The target is a DUF6194 domain-containing protein from the Terrabacteria group.

Target sequence: MNSADFETFVMALPNVQCVKNFGYSLFFVGDDHRLPFVSIAHSDNDFDNVSNLDREGVFRLNIGVSKATFNDLNSCLPDGEIDFSMVNVFLPHPHYASQHFVCILNPDGDHVVRTKQLIKEAHAIAESIHQRKKDRR

Starting nanobody sequence: QVQLVESGGGLVQPGGSLRLSCAASGFTFSEYSMNWYRQVPGQGLEWVTSIYLEQISNYADSVKGRFTVSRDNPKSTVSLQMNSLKPEDTGVYYCMAEVWSEGDEEHWGQGTQVTVSS

Predicted starting complex, target first:
């Protein structure tokens, strides 16, 4: 799946809106665009350049997951510096790992199915957050 | 303790400009999404803009092209440059800090009044 295929998949989920900011596609539940549950980075910039996204056809999916899922995905990471330019590997997000965001460049093979599952999880979390905030109004 | 303090509100003529500032303390500023909301007379609380990284921002359609959000992580401040102001921009503007969380972790400022009137 290329980046457009993943954008189509995310947009098919209930109550999803997409905003394109130069080099990013940001996905939200509803019209209160405080926190994207999924984003796609299409190119490097001055503040987000660790993944070498200026390679042809390379993109990074960024996905907000639960603490349990985050810990499970990262349980086997080696000690030392993470290479954020590796494709088809689930990694902690280079900027938002403390908030349980993970990333993967160009998911392929079995990781496509897993990525779709993580996107659905992120969407469910975002729906729950959205509903709680509406109920507290 | 977490604190957000807005400033820079005031009275301005239609077509004018204002720059709002929000000073933050008591948390790791760079980890938070910073947001501007406004309370418009006779309406509910309306989302205005969010900034996630220095270059990653999003705007409500009603302000897009006129308002610019920016953040200075070393100074723990977020700013809102408001140009081409209209009477319908009148309201109390609130700064809000939020992280992605399964729990509730929103921190709100006290608000600053913006009045756009002839």
């Amino acid at each position: 799946m290329n980046s457009a295929d993943f954008e189509t998949f995310v947009m098919a989920l209930p109550n999803v809106q997409c905003v394109k900011n130069f080099g990013y596609s940001l996905f939200f539940v509803g019209d209160d665009h405080r926190l994207p549950f999924v984003s796609i980075a299409h190119s490097d910039n001055d503040f987000d350049n660790v993944s070498n996204l200026d390679r042809e056809g390379v993109f990074r999916l960024n996905i907000g997951v639960s603490k349990a899922t985050f810990n499970d995905l990262n349980s086997c990471l080696p000690d030392g510096e993470i290479d954020f330019s590796m494709v088809n590997v689930f990694l902690p997000h280079p900027h938002y790992a403390s908030q349980h965001f993970v990333c993967i460049l160009n998911p392929d093979g079995d990781h496509v199915v897993r990525t779709k599952q993580l996107i659905k999880e992120a969407h469910a979390i975002a729906e729950s957050i959205h509903q709680r905030k509406k109920d507290r109004r | 303790q977490v604190q957000l303090v807005e400033s820079g509100g005031g009275l301005v003529q239609p077509g004018g400009s204002l720059r709002l500032s929000c000073a933050a303390s008591g948390f790791t500023f760079s980890e938070y999404s910073m947001n501007w909301y406004r309370q418009v007379p006779g309406q509910g609380l309306e989302w205005v803009t969010s900034i996630y990284l220095e270059q990653i921002s999003n705007y409500a359609d009603s302000v897009k092209g006129r308002f610019t959000v920016s953040r200075d992580n070393p100074k723990s401040t977020v700013s809102l440059q408001m140009n081409s102001l209209k009477p319908e921009d009148t309201g109390v503007y609130y700064c809000m800090a939020e992280v992605w969380s399964e729990g509730d972790e929103e921190h709100w400022g006290q608000g600053t009044q913006v009045t756009v009137s002839s």

All structures and binding changes here are computed predictions, not measurements.

## Step 1: Y52S+S57K

In the binder's CDR2, Tyr52 lies against target Phe28, Arg34 and Pro36 and hydrogen-bonds to His33 and Tyr96. Ser57 bonds through its backbone to target Asn21. The predicted binding call for Y52S+S57K is a large loss against the starting design, which remains the template.

No reliable pose emerges. Losing the aromatic ring may be costly, but the two swaps cannot be separated.

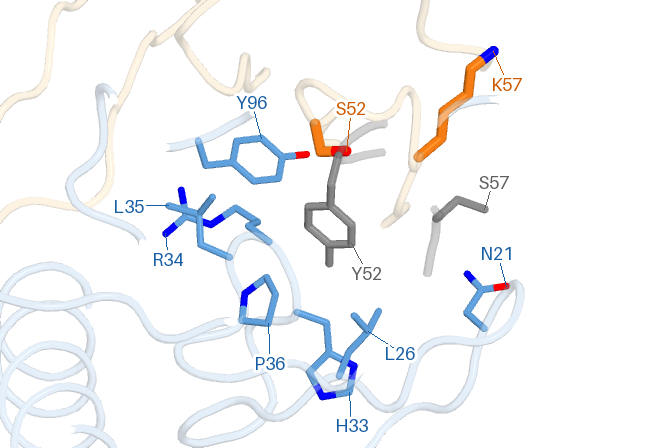
Y52S+S57K near target Asn21, Arg34 and Pro36, with old side chains gray, new ones orange and target residues blue. In every panel, a dashed line is a polar contact in that particular model; the description keeps to bonds found in a majority of the models.

## Step 2: Q55G

Binder Gln55, also in CDR2, rests on target Asn45 and Phe47. The Q55G variant's modelled binding is weaker than the template's.

Its placement is uncertain. Glycine leaves no side chain to cover Phe47 and may also loosen the loop.

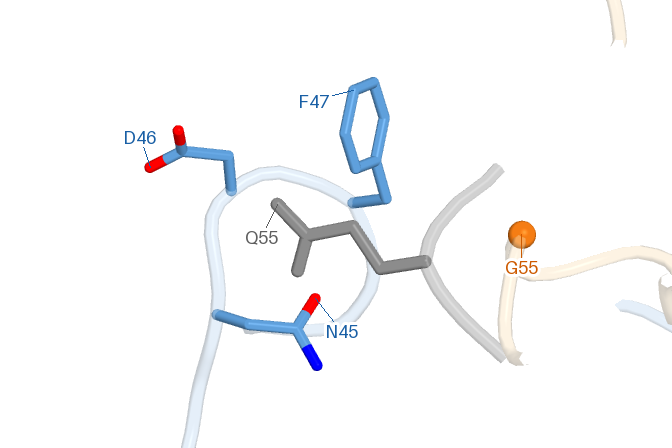
Q55G laid onto the template's pose, near target Asn45, Asp46 and Phe47.

## Step 3: S57D+G103E

Binder Ser57 has its backbone bond to target Asn21, while Gly103 in CDR3 only grazes target Arg132. If S57D+G103E is applied, binding is predicted to go down.

Both swaps add negative charge, but without a trustworthy pose the cause stays open.

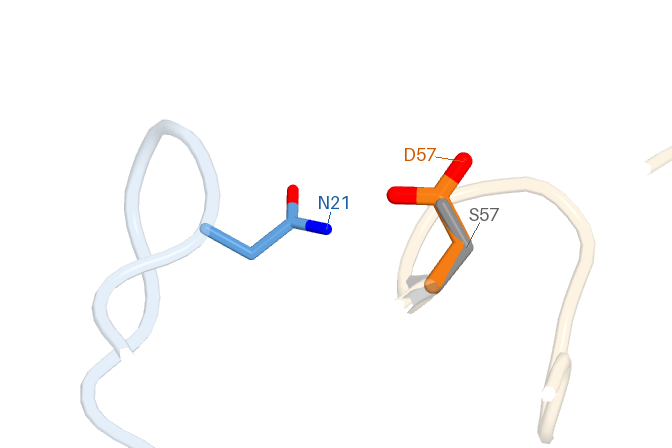
S57D laid onto the template's pose, beside target Asn21.

## Step 4: S50R+Y52G

Binder Ser50 in CDR2 lightly touches target His33 and Arg34, beside the patch that Tyr52 covers. One would expect S50R+Y52G to bind more weakly than the template.

The new contacts are unresolved. Removing the ring and placing a positive charge near target Arg34 are both plausible costs.

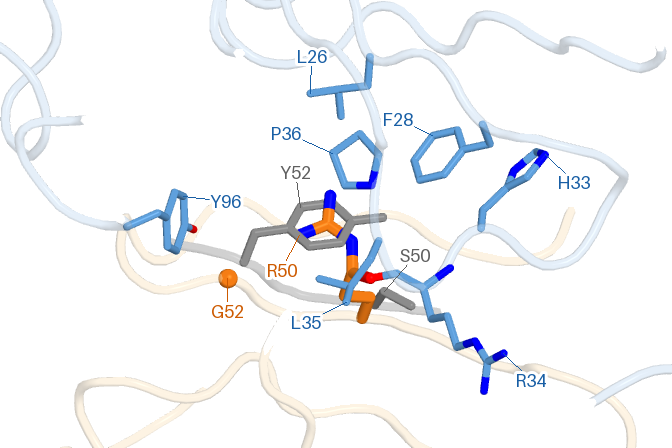
S50R+Y52G near target Phe28, His33, Arg34 and Pro36.

## Step 5: Y52G

This swap alone removes the binder ring that covers target Phe28, Arg34 and Pro36. The computed call for Y52G is a loss, and the starting design is still the template.

The pose is again uncertain, but the isolated swap suggests that Tyr52 matters, probably by filling this largely nonpolar patch.

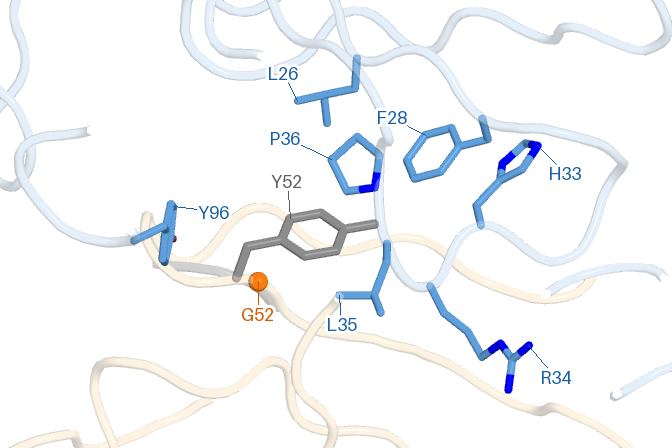
Y52G near target Phe28, Arg34, Pro36 and Tyr96.

## Step 6: Q55R+S101G

Binder Gln55 contacts target Asn45 and Phe47, and Ser101 in CDR3 just reaches target Ile129. Modelled binding of Q55R+S101G is stronger than the template's, and both swaps carry forward.

Arg55 keeps Phe47 and adds a salt bridge to target Asp46. Binder Leu53 and Ile56 also settle against Phe47, although Tyr52 loses some contacts. The charge pair is a likely contributor, but Gly101, still marginal to the interface, may help the loop bend.

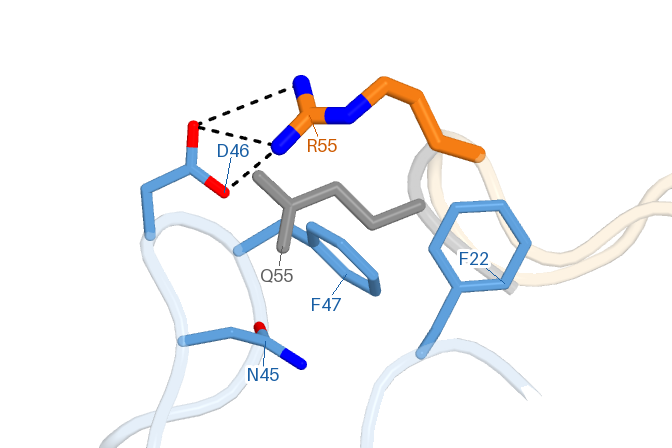
Q55R beside target Asn45, Asp46 and Phe47.

## Step 7: W100T+E102W

In CDR3, binder Trp100 fills a pocket lined by target Phe37, Gly64, Phe101, Ile125 and Ile129, while Glu102 skims target Arg132. With W100T+E102W applied, predicted binding stays flat, so the template is kept.

Thr100 makes almost no contact, and Trp102 takes over much the same pocket. The pocket apparently accepts a large aromatic ring from either position.

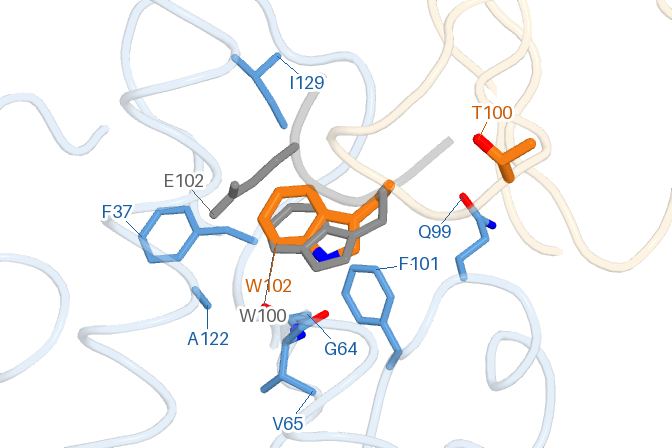
W100T+E102W near target Phe37, Phe101 and Ile129, with the old binder laid onto the new pose.

## Step 8: R55G+S57T

Binder Arg55 pairs with target Asp46 and leans on Phe47, and Ser57 bonds to target Asn21. The R55G+S57T variant is expected to bind more weakly than the template.

Gly55 hardly reaches Phe47, and Thr57 only brushes target Asn21 and Phe22. The salt bridge and the backbone bond both disappear, so either swap could be responsible.

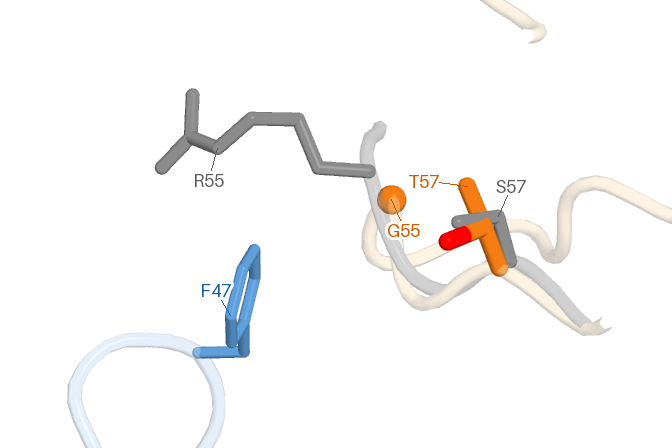
R55G+S57T near target Phe47, with the old binder laid onto the new pose.

## Step 9: N58L

Binder Asn58 in CDR2 touches target His33. The predicted call for N58L is a large gain, and this variant becomes the template.

Leu58 keeps His33 and spreads over target Val19, Asn21, Leu26 and Phe28. Nearby, binder Tyr52 gains contact with Phe28, and Ser50 bonds to the His33 backbone. Leucine probably suits this mostly hydrophobic strand surface because it buries nonpolar area without an amide's need for hydrogen-bond partners.

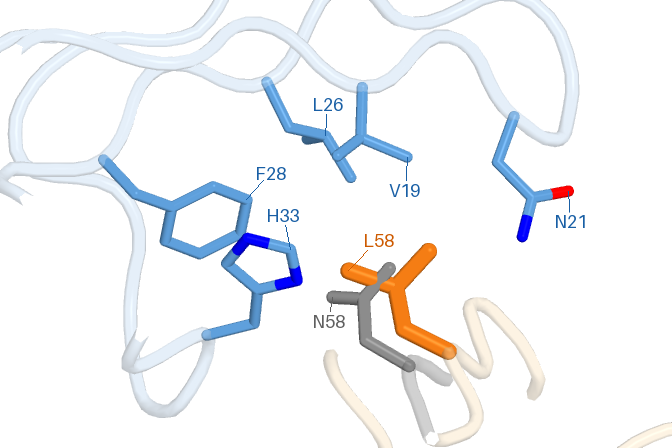
N58L among target Val19, Asn21, Leu26, Phe28 and His33.

## Step 10: Y32D+G103A

Binder Tyr32 in CDR1 lies on target Gln99, and Gly103 sits at the edge of target Arg132. Computed binding of Y32D+G103A is far weaker than the template's.

Asp32 hydrogen-bonds to Gln99, Ala103 stays peripheral, and binder Glu98 loses target Leu35. The new bond may not repay losing a ring and partly burying a charge, though alanine could also strain CDR3.

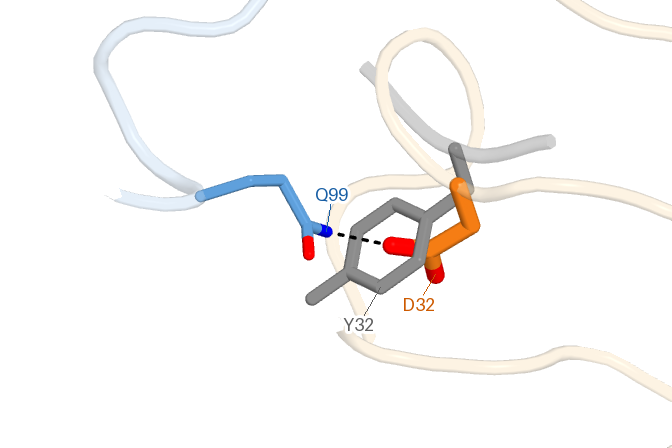
Y32D beside target Gln99.

## Step 11: I56L+E106D

Binder Ile56 in CDR2 meets target Phe22, Tyr24 and Phe47. Glu106 in CDR3 forms salt bridges with target Arg34, Arg132 and Arg136. If I56L+E106D is applied, modelled binding goes up, and both swaps join the template.

Leu56 trades Phe22 for target Asn21 and Leu26, while Asp106 pairs with target Arg34 and Lys133. Each swap preserves its chemistry, so a better fit of shape or reach seems likely, with the credit unassigned.

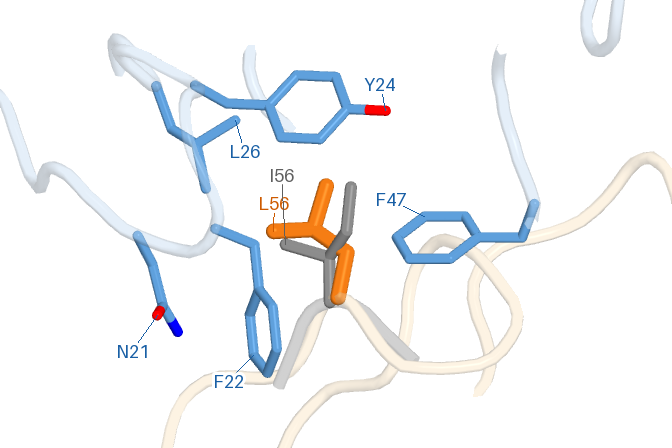
I56L among target Asn21, Tyr24, Leu26 and Phe47.

## Step 12: E31A

Binder Glu31 in CDR1 hydrogen-bonds to target Ser98 and, through its backbone, to Gln99. One would expect E31A to bind more tightly than the template, and the swap is kept.

Ala31 retains only the backbone bond. Elsewhere, binder Ser33 gains target Leu35, and binder Leu53 gains target Tyr24. The contacts give no clear explanation, but glutamate may cost more to desolvate than its bond returns.

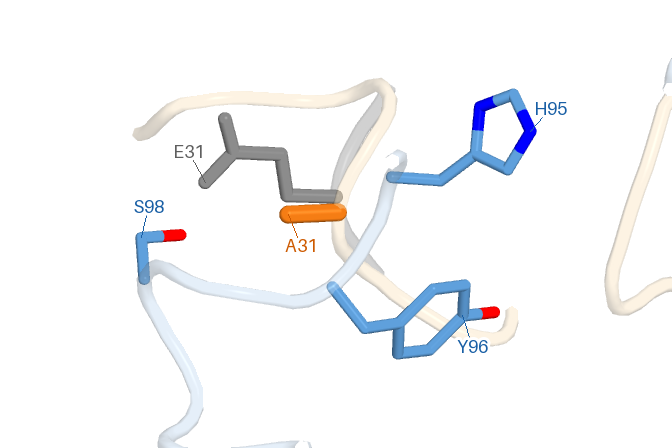
E31A near target His95, Tyr96 and Ser98.

## Step 13: S57A

Binder Ser57 still bonds through its backbone to target Asn21. The computed binding call for S57A is no change, and the template keeps serine.

Ala57 makes the same bond, which suggests that the hydroxyl contributes little.

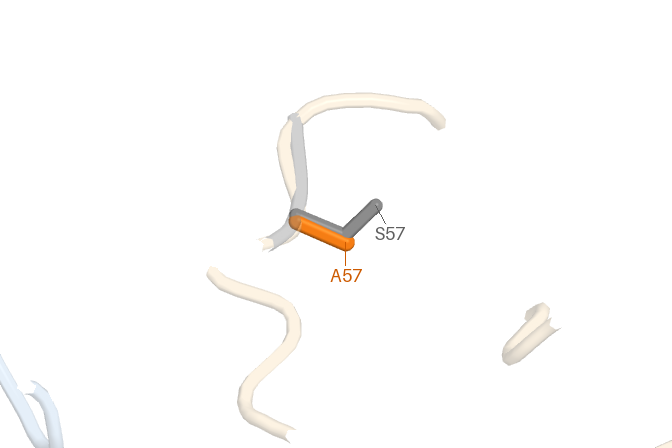
S57A, with no target residue close enough to be drawn.

## Step 14: R55Y

Binder Arg55 lies along target Phe22 and Phe47 and pairs with Asp46. Predicted binding of R55Y is far weaker than the template's.

Tyr55 keeps both rings and hydrogen-bonds to target Tyr24 and Asn45, but the salt bridge is gone. Binder Ser33 also loses its bond to target Tyr96, and binder Leu53 leaves Phe47. The added contacts apparently cannot replace the charge pair and these neighbouring interactions.

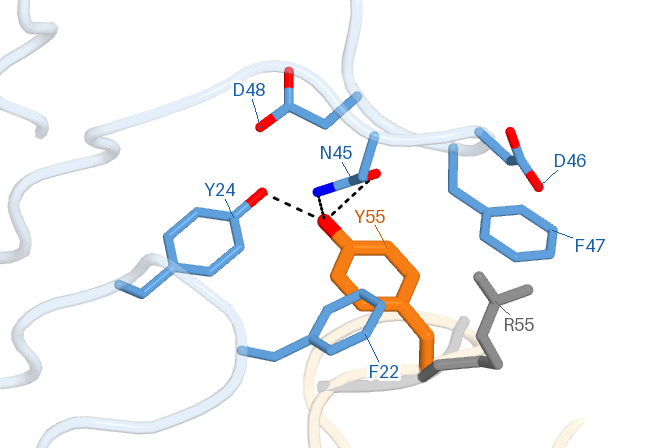
R55Y among target Phe22, Tyr24, Asn45, Asp46 and Phe47.

## Step 15: S33G+D104E

Binder Ser33 in CDR1 bonds to the target's Arg34 backbone and Tyr96, and touches Leu35. Asp104 in CDR3 has no lasting partner. With S33G+D104E applied, computed binding goes down.

Gly33 keeps only a faint touch on Tyr96, and binder Tyr52 slips off target Leu26 and Phe28. Glu104 gains a backbone bond to target Arg132. Losing serine's bonds is a plausible cause, though it is not isolated.

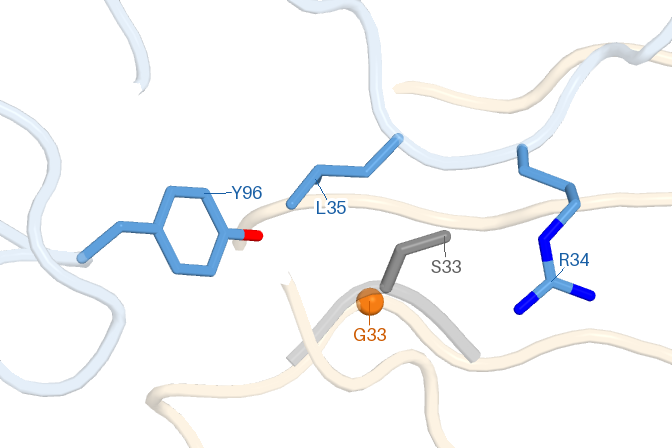
S33G near target Arg34, Leu35 and Tyr96.

## Step 16: L53Y+S57Q

Binder Leu53 in CDR2 sits among target Tyr24, Phe47 and His95, and Ser57 bonds to target Asn21. L53Y+S57Q is expected to bind more weakly than the template.

Tyr53 adds contacts and hydrogen bonds with target His93 and Tyr96, and Gln57 keeps the backbone bond. However, binder Ala31 and Ser33 lose their hydrogen bonds to the target. The added bulk may displace CDR1, but neither swap is tested alone.

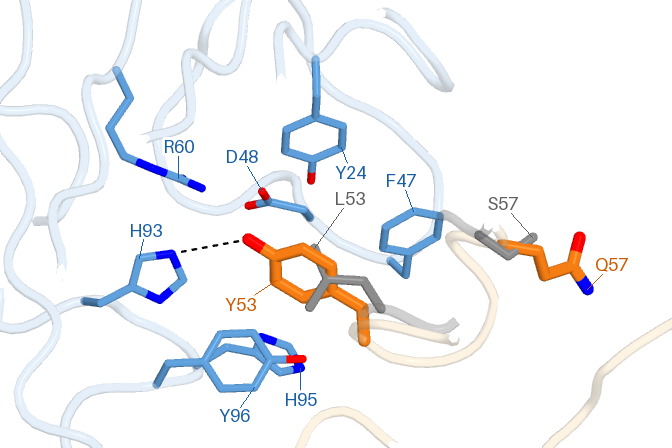
L53Y+S57Q with target Tyr24, Phe47, His93, His95 and Tyr96.

## Step 17: N35G+E102F

Binder Asn35 in CDR1 contacts target Arg34, and Glu102 rests on helical target residues Ile125 and Ser128. The predicted call for N35G+E102F is a loss, so the template stands.

Gly35 no longer holds Arg34. Phe102 adds target Ala124, while binder Glu98 loses its salt bridge to target Lys133 and binder Ser33 its bond to target Tyr96. The extra helix contact probably fails to offset a disturbed polar network.

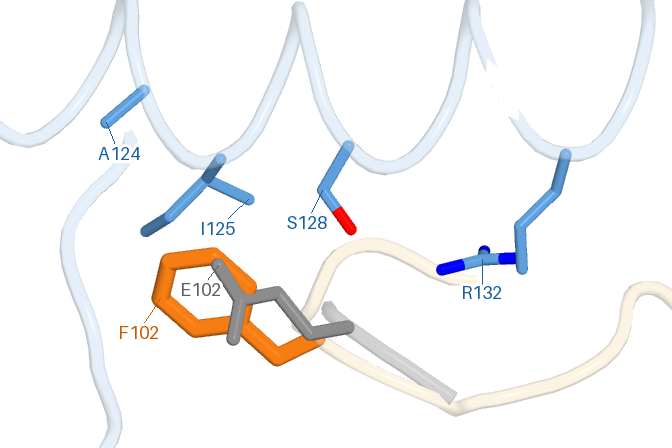
E102F beside target Ala124, Ile125 and Ser128.

## The resulting design

The best design carries E31A+Q55R+I56L+N58L+S101G+E106D. It is predicted to bind far better than the start, and its interface is modelled with confidence.

Final sequence: QVQLVESGGGLVQPGGSLRLSCAASGFTFSAYSMNWYRQVPGQGLEWVTSIYLERLSLYADSVKGRFTVSRDNPKSTVSLQMNSLKPEDTGVYYCMAEVWGEGDEDHWGQGTQVTVSS

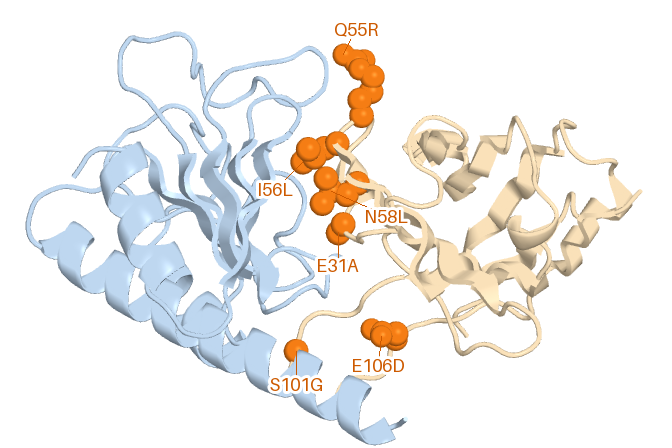
The final complex, with the target pale blue, the binder pale orange and side chains that differ from the start as orange spheres.

## What this target wants

The predictions favor hydrophobic coverage of the target's strands by CDR2. Binder Leu58, over target Val19 and Phe28, is the clearest single gain. Aromatic Tyr52 and aliphatic Leu53 and Leu56 extend that coverage. Binder position 55 does best with arginine, which can both lie on target Phe47 and pair with Asp46.

In CDR3, they favor a tryptophan in the pocket formed by target Phe37, Phe101 and Ile125, supplied from binder position 100 or 102. Acidic side chains at binder 98 and 106 complement target Arg34 and Lys133. In CDR1, the preferred binder has a small, uncharged Ala31, an aromatic Tyr32 and a hydrogen-bonding Ser33. Binder position 57 works through its backbone, and serine and alanine serve equally.

The predictions argue against glycine at binder 52 or 55 and tyrosine at 55. Aspartate at 32, glycine at 33 or 35 and tyrosine at 53 are also suspect, though each appears only in a paired swap. Larger rings that add local contacts are not favored when existing salt bridges or CDR1 hydrogen bonds are lost in exchange.